The target is single-stranded DNA-binding protein.

Target sequence: MNNVQLEGNLARDIEISFSKNGMAVARGTVACNRRIKDGDEWKDTADFVPFTAFGALAEGMDQWSKGQRVWVFGRFSTSKYEKDGETRYSSNVIATAAGTALFPYKKKSEDGIPASQGNGFEDLGTPVDEELPF

Starting minibinder sequence: GVHIKIEVYDNGEGVYLLLEVILEDDDYYRRYRLLYNSKTGLLNITYIKRPKGSDYAERKFKRIKISKEEAKKILKRMFDYFTDNYDAEIEYQ

Predicted complex (target, then binder):
């Protein structure tokens, strides 16, 4: 059994790219908080765990942004590569399932947005501003 | 400044289209991303606006089902808008 479970905050915006085999690839990092004891005090710290997702899961993660609370299930994976004539190893979590926190209400910053428009599209003075403002 | 990334990937069975526009100034980081998959007919439209130094961001996301031709029109319209109105740095992949 090779199973990794992550929960935390997205440490950076999702990076989208494409594999040679024609799949969407999403790359990200989860900041997993924990506490450590330092003398008589407890301190907050975080483990930054990189992950990769493919295909439909990657396309769904396109909506994620830095700071968002997320969970990722996957497997631990290692790969090797060459750099300057040396064999190197990298570790990554290959995501098989993922999601965000579910809450019964929306955050205040999303209030008042017209159903047919994105407020951010109008901020740039773009000429396209209807349900698909381009 | 304004950075535009364009990527077209064709795997013989379908195509992905990606347009990403990043606008960054002293106060804000802003990003549009349009991601289309012709096999599903789905276009993701995302927007982020984040104040510098903050983890908080305004986010918008929409996913619509449209034809490849309509998706190309939308991406071209957006590309033309930003290249016509800004001195954009363009990256092809």
């Amino acid at each position: 059994m090779n199973n990794v479970q992550l929960e935390g905050n997205l440490a950076r915006d999702i990076e989208i790219s494409f594999s040679k085999n024609g799949m969407a690839v999403a790359r990200g990092t989860v900041a997993c908080n924990r506490r450590i004891k330092d003398g008589d005090e407890w301190k907050d710290t975080a483990d930054f765990v990189p992950f990769t997702a493919f295909g439909a899961l990657a396309e769904g993660m396109d909506q994620w942004s830095k700071g968002q609370r997320v969970w990722v299930f996957g497997r631990f994976s290692t790969s090797k590569y060459e750099k300057d004539g040396e064999t190197r190893y990298s570790s990554n979590v290959i995501a098989t399932a993922a999601g965000t926190a579910l809450f019964p209400y929306k955050k205040k910053s999303e209030d008042g947005i017209p159903a047919s428009q994105g407020n951010g599209f109008e901020d740039l003075g773009t000429p396209v501003d209807e349900e698909l403002p381009f | 400044g304004v950075h535009i990334k364009i990527e077209v990937y064709d795997n013989g069975e379908g195509v992905y289209l990606l347009l990403e526009v990043i606008l960054e100034d002293d106060d804000y980081y802003r990003r549009y991303r349009l991601l289309y998959n012709s096999k599903t007919g789905l276009l993701n439209i995302t927007y982020i606006k984040r104040p510098k130094g903050s983890d908080y961001a305004e986010r918008k996301f929409k996913r619509i089902k449209i034809s490849k031709e309509e998706a190309k029109k939308i991406l071209k319209r957006m590309f033309d808008y930003f290249t016509d109105n800004y001195d954009a740095e363009i990256e092809y992949q």

All structures and binding effects described here are inferred by computation, and none has been measured.

Variant 1 makes two swaps in the starting binder, Tyr16Val and Leu23Ile. Tyr16 lies against target Phe18, Gly22, Met23, Ala24 and Glu59 and hydrogen-bonds to Glu59, while Leu23 has no regular contact. The variant comes out far behind in the prediction. No reliable complex emerges; valine is probably too short to cover this patch, though a contribution from Leu23Ile cannot be excluded.

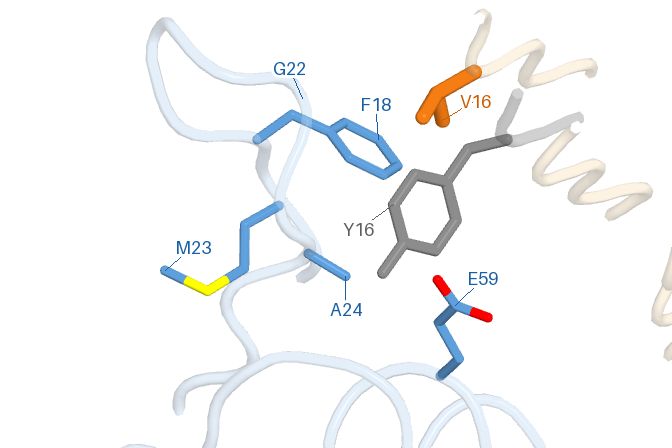
Tyr16Val near target Phe18, Gly22, Met23, Ala24 and Glu59, with the old side chain gray, the new one orange and target residues blue. Dashes in these pictures mark polar contacts in a single prediction; the discussion ignores those that don't recur across predictions.

Variant 2 combines Glu58Leu and Arg63Tyr in the binder's fifth strand. Arg63 hydrogen-bonds to the backbone of target Glu59, and Glu58 has no lasting partner. The pair is computed to be strongly unfavorable. The binder's placement becomes uncertain, perhaps because a rigid tyrosine cannot reach the backbone as flexible arginine does.

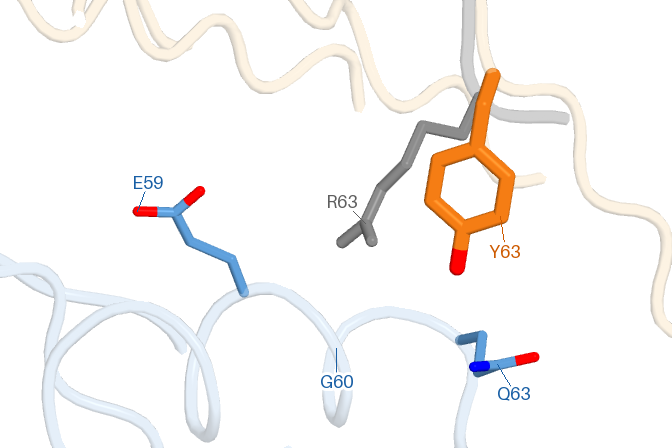
Arg63Tyr, overlaid on the earlier pose, near target Glu59, Gly60 and Gln63.

In variant 3, Glu58Lys accompanies Lys62Asn, which replaces a salt bridge partner of target Glu131. The prediction puts it about level with the running best, still the starting design. In a shifted pose, Lys58 grazes target Asp111, Asn62 grazes target Val128, and binder Asn11 loses its hydrogen bond to target Gly22. The Glu131 bridge appears dispensable, and the swaps are not kept.

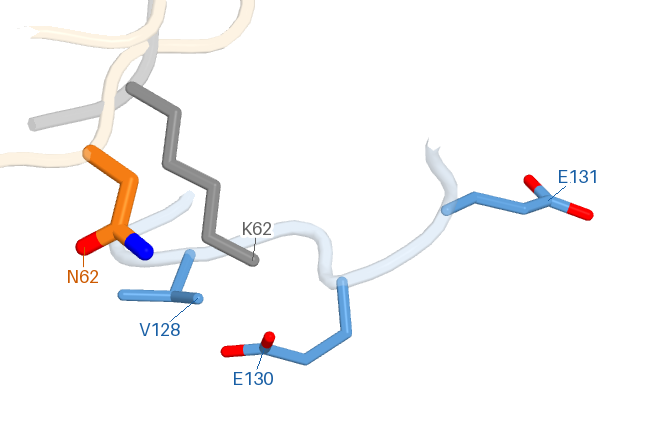
Lys62Asn with target Val128, Glu130 and Glu131.

Variant 4 carries Leu23Gln, away from the contacts, and Asn37Val, at a third-strand residue that hydrogen-bonds to target Glu59. It falls far behind in the prediction. No dependable pose is found. Valine cannot donate a side-chain hydrogen bond to the carboxylate, and a polar residue at position 23 may also disturb the binder's fold.

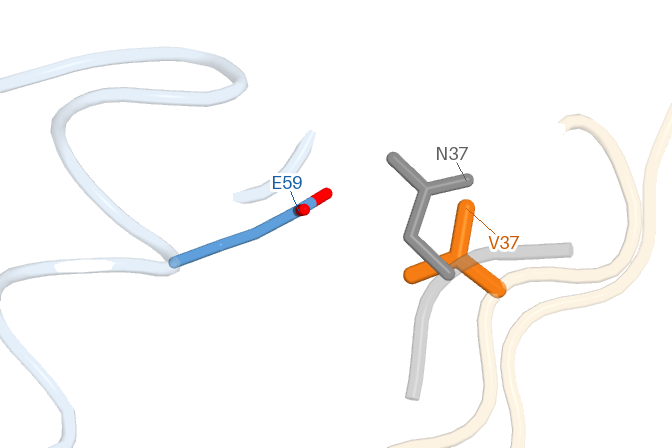
Asn37Val beside target Glu59.

Variant 5 pairs Arg33Tyr with Phe82Leu. Binder Arg33 bonds to the backbone of target Ile14, rests on Ile16 and forms a salt bridge with Asp62; Phe82, in the binder's helix, has no regular target contact. The computed effect is strongly unfavorable. The complex is poorly defined, plausibly because uncharged tyrosine cannot link these three residues as arginine does.

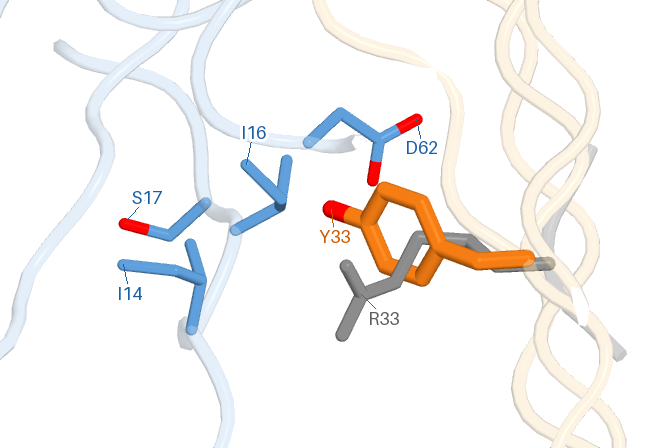
Arg33Tyr, superposed on the earlier pose, with target Ile14, Ile16, Ser17 and Asp62.

Variant 6 introduces Asn37Arg, Arg59Ala and Phe61Thr. Besides the Asn37 bond to target Glu59, these affect the hydrogen bonds from binder Arg59 to target Ser65 and the Gln63 backbone, and the packing of Phe61 on Gln63. The prediction leaves this variant far behind. It has no trustworthy pose, and with three contacting residues altered, the loss cannot be assigned to any one.

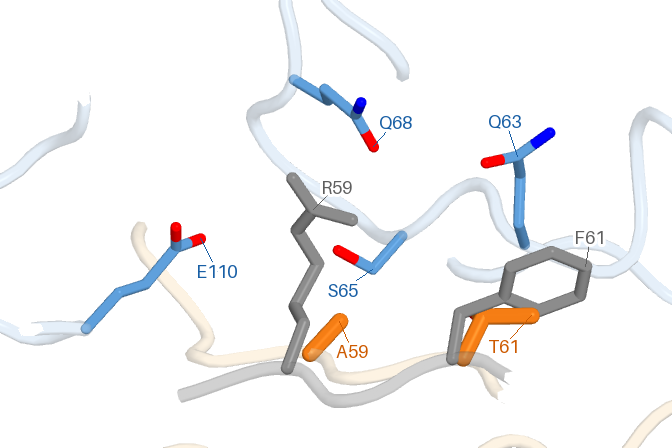
Arg59Ala and Phe61Thr, placed on the earlier pose, near target Gln63, Ser65, Gln68 and Glu110.

Variant 7 tests Arg30Leu and Ile48Met. Only Ile48, in the fourth strand, regularly touches the target, at Ser65. The swaps are computed to be unfavorable. Met48 still meets Ser65, Leu30 finds no partner, and the shifted pose adds a salt bridge from binder Arg31 to target Asp13. These contacts do not explain the decline.

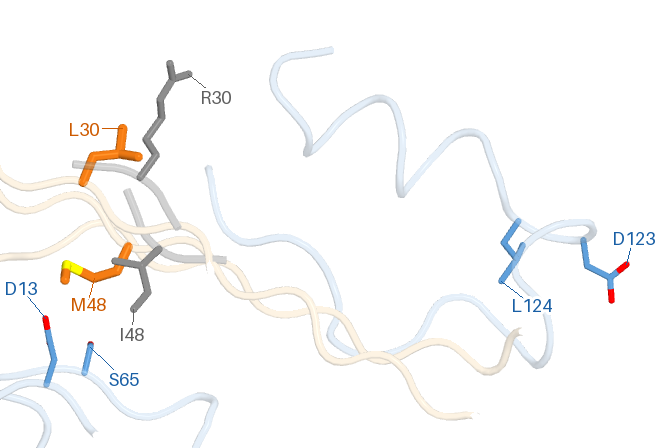
Ile48Met and Arg30Leu with target Asp13, Ser65, Asp123 and Leu124.

Variant 8 comprises Arg31Lys, Leu35Tyr and Tyr47Ser. Binder Leu35 sits among target Phe18, Glu59 and Asp62, Arg31 only brushes Asp13, Ile14 and Asp62, and Tyr47 has no consistent contact. The result is far behind the running best in the prediction. The binder has no settled position; crowding by the larger tyrosine at position 35 is one possible cause.

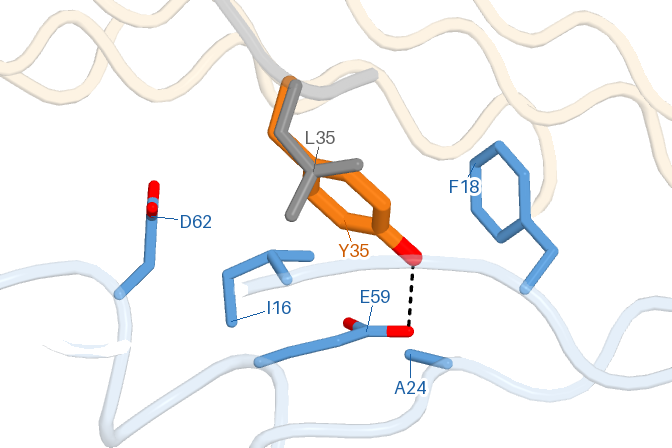
Leu35Tyr among target Ile16, Phe18, Ala24, Glu59 and Asp62.

Variant 9 joins Tyr47His to Arg77Ala, at a helix position that lies against the target's terminal Phe134. The computed effect is roughly neutral. Ala77 still touches Phe134, suggesting that this contact needs no long, charged side chain, and His47 has no partner. As the pose shifts, binder Leu35 gains target Ile16 and binder Lys62 loses target Glu131. The starting design remains the running best.

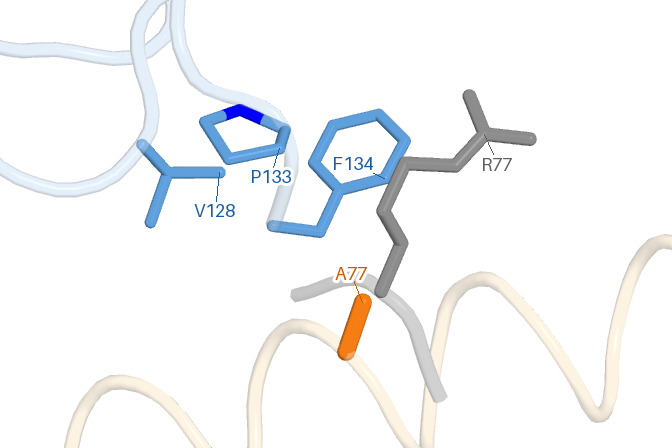
Arg77Ala with target Val128, Pro133 and Phe134.

The swaps in variant 10 are Tyr32Met and Arg50Asp. Tyr32 has no regular contact, whereas Arg50 pairs with target Asp13 and lies along Lys66. This variant comes out behind in the prediction. The pose moves, Met32 reaches target Phe121 and Phe134, and Asp50 pairs with Lys66, while binder Arg31 takes over Asp13 and Asn11 loses target Gly22. The new contacts may not offset placing an acid near Asp13.

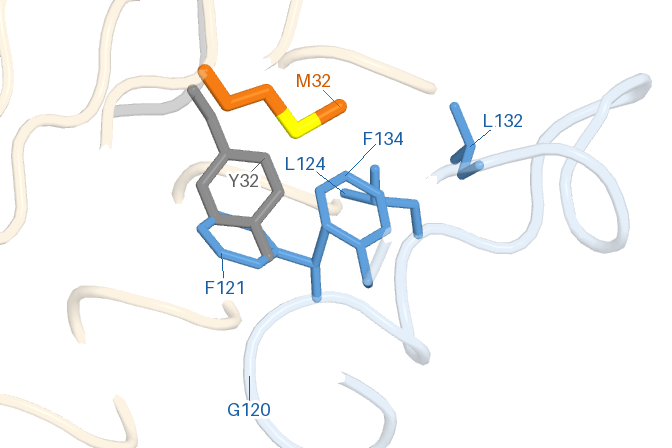
Tyr32Met with target Gly120, Phe121, Leu124, Leu132 and Phe134.

Variant 11 brings together Thr46Asp, Tyr47Phe and Ile74Val. Binder Thr46 rests on target Asp62, Ile74 skims Leu132 and Phe134, and Tyr47 lacks a partner. The combination is computed to be highly unfavorable. No credible pose results, and repulsion between the new Asp46 and target Asp62 is a likely contributor.

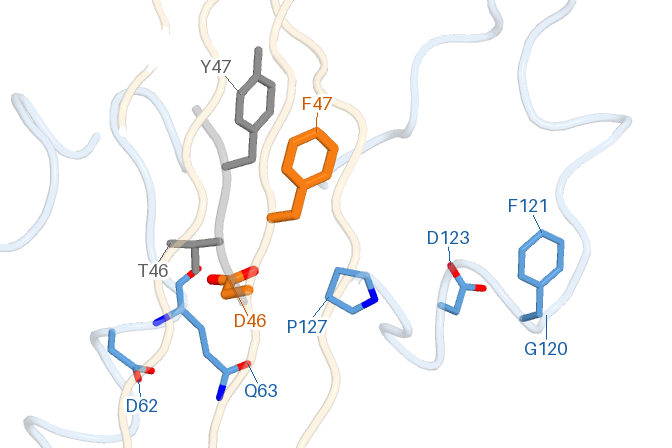
Thr46Asp and Tyr47Phe with target Asp62, Gln63, Gly120, Phe121, Asp123 and Pro127.

Variant 12 makes Tyr56Arg, at a loop residue touching target Ser109, and Ile74Tyr, at the helix residue that skims Leu132 and Phe134. It comes out ahead in the prediction and becomes the running best. Arg56 has no regular contact, but Tyr74 packs against Phe134, a possible aromatic gain. The pose also shifts: binder Lys5 and Glu7 bond to the backbone of target Ile16 and Phe18, respectively, while Asn11 releases target Gly22 and Tyr16 leaves Met23 and Ala24. Neither swap is tested alone.

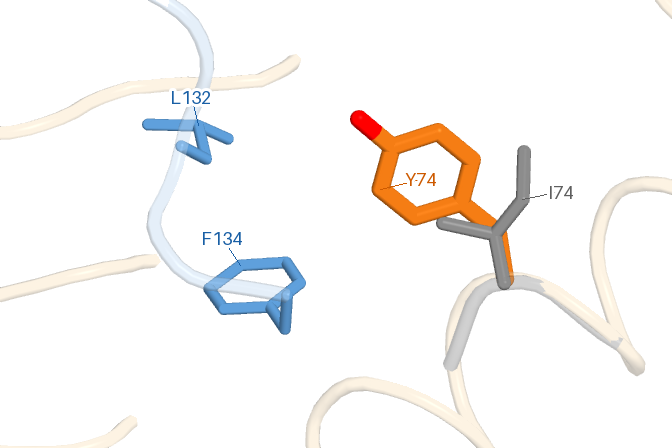
Ile74Tyr near target Leu132 and Phe134, with the old binder overlaid on the new pose.

Variant 13 adds Glu7Asp and Tyr9Phe in the first strand. Glu7 touches target Ser17 and Phe18 and bonds to the Phe18 backbone; Tyr9 lies along target Lys20 to Gly22 and bonds to the Lys20 backbone. The prediction places it behind. Asp7 still touches Phe18, Phe9 meets Phe18, Lys20 and Gly22, and binder Tyr16 recovers several contacts. Both backbone bonds vanish, however, so the shorter acid and the missing hydroxyl probably account for the loss.

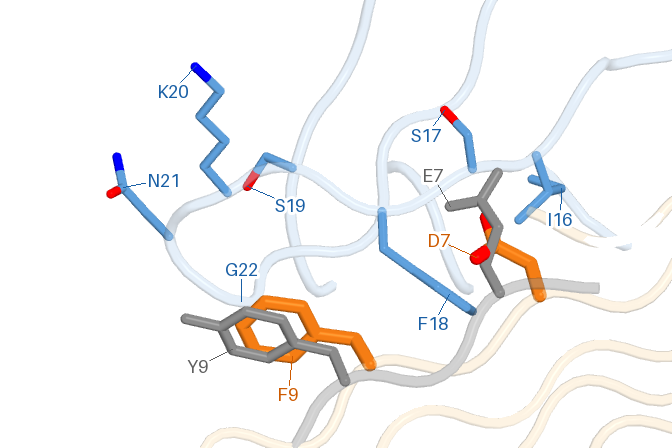
Tyr9Phe and Glu7Asp along target Ile16 through Gly22.

Variant 14 applies Gly14Lys, Tyr47Val and Glu58Gln to variant 12, all at positions without regular target contact. The set is computed to be favorable and is carried forward. From its loop, Lys14 hydrogen-bonds to the backbone of target Gly22; Val47 grazes target Leu132, and Gln58 has no steady partner. In the shifted pose, binder Tyr16 regains target Met23 and Ala24, while Tyr9 slips off Lys20. The new bond may help, as may a more positive binder facing the target's acidic tail.

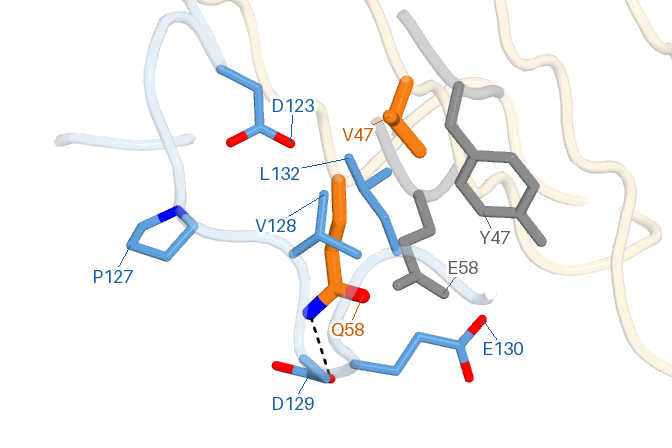
Glu58Gln and Tyr47Val with target Asp123, Pro127, Val128, Asp129, Glu130 and Leu132.

Variant 15 introduces Lys5Arg and Tyr16Leu. Lys5 bonds to the backbone of target Ile16, and Tyr16 covers target Phe18, Gly22, Met23, Ala24 and Glu59, hydrogen-bonding to the last two. This pair comes out ahead in the prediction, giving a new running best. Arg5 keeps the Ile16 bond, and Leu16 retains Phe18, Gly22 and Met23. Binder Arg59 gains a backbone-to-backbone bond with target Thr126, while Tyr9 leaves Phe18. The source of the gain is unclear, but position 16 apparently needs nonpolar reach more than a hydroxyl.

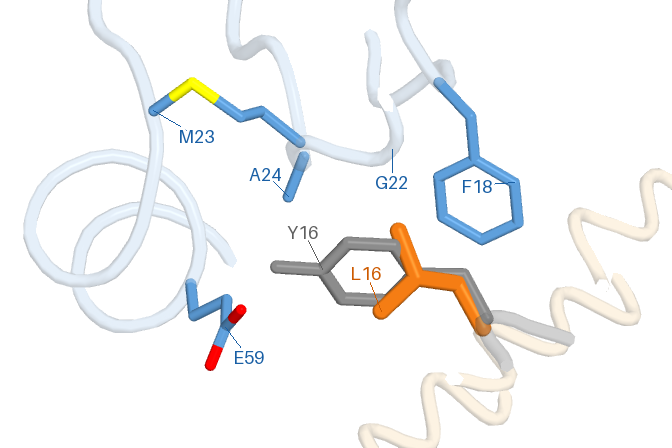
Tyr16Leu with target Phe18, Gly22, Met23, Ala24 and Glu59.

Variant 16 changes the new leucine with Leu16Ile and adds Arg50Met, at the residue that pairs with target Asp13 and touches Lys66. The computed outcome is strongly unfavorable. Ile16 of the binder reaches only target Phe18, and Met50 keeps only Lys66. The pose moves, pulling binder Leu18 off target Ile16 and Phe18, although binder Tyr29 and Arg31 pick up Asp13. Together with variants 1 and 10, this suggests that position 16 tolerates beta-branched side chains poorly and that position 50 benefits from a positive charge.

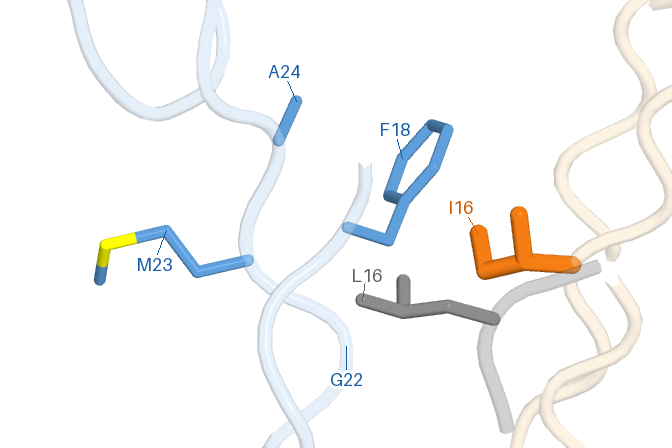
Leu16Ile with target Phe18, Gly22, Met23 and Ala24.

Variant 17 consists of Leu35Lys, Thr46Tyr and Met78Trp. Leu35 contacts target Ile16, Phe18, Glu59 and Asp62, Thr46 rests on Asp62, and Met78 on Phe134. The variant ends far behind in the prediction. Lys35 forms salt bridges with Glu59 and Asp62 but gives up Phe18, Tyr46 extends to target Gln63, and Trp78 moves to target Pro127 and Pro133. In the altered pose, binder Asn37 loses its bond to Glu59. The added salt bridges seem a poor exchange for snug nonpolar packing, though the two bulkier swaps may share responsibility.

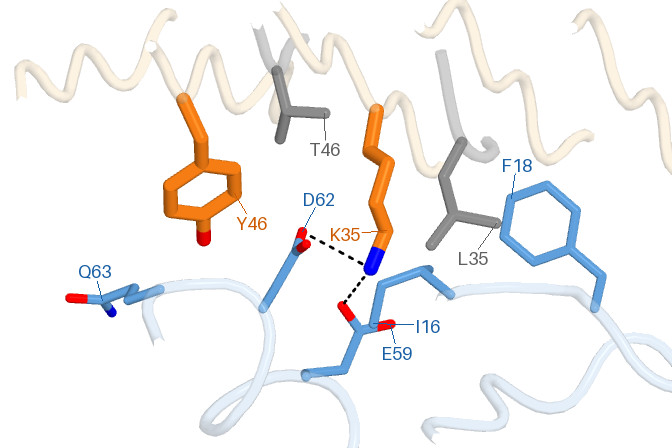
Leu35Lys and Thr46Tyr with target Ile16, Phe18, Glu59, Asp62 and Gln63.

Variant 15 is the best design overall, far ahead of the start in the prediction and with a confidently modelled interface. It carries Lys5Arg, Gly14Lys, Tyr16Leu, Tyr47Val, Tyr56Arg, Glu58Gln and Ile74Tyr.

Final sequence: GVHIRIEVYDNGEKVLLLLEVILEDDDYYRRYRLLYNSKTGLLNITVIKRPKGSDRAQRKFKRIKISKEEAKKYLKRMFDYFTDNYDAEIEYQ

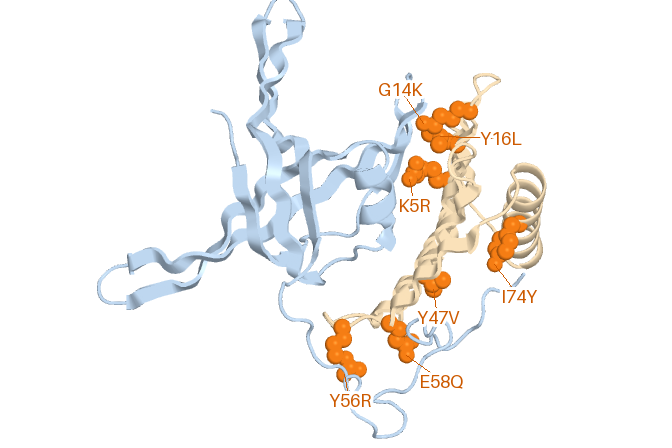
The final complex, with the target pale blue, the binder pale orange and side chains that differ from the start as orange spheres.

Since every variant combines swaps, single-position preferences remain inferences. Against target Ile16, Phe18, Gly22 and Met23, the predictions favor a nonpolar patch of binder Leu16, Leu18 and Leu35, with Tyr9 alongside. Around it they favor long polar side chains that reach the target backbone, namely Arg5, Glu7, Lys14 and Arg33. The target's acidic Glu59 and Asp62 suit hydrogen-bond donors at binder Asn37, Asn44 and Arg63, the charge of Arg33 and a small, neutral Thr46. Binder Arg50 complements target Asp13, Arg59 bonds to target Ser65 and Gln68, and Tyr74 and Met78 offer a nonpolar surface to target Phe134.

The predictions argue against beta-branched residues at binder position 16, bulk or charge at 35, an acid or large ring at 46, and removal of the donors at 33, 37, 50 and 63. Extra salt bridges appear to be no substitute for close packing on target Phe18.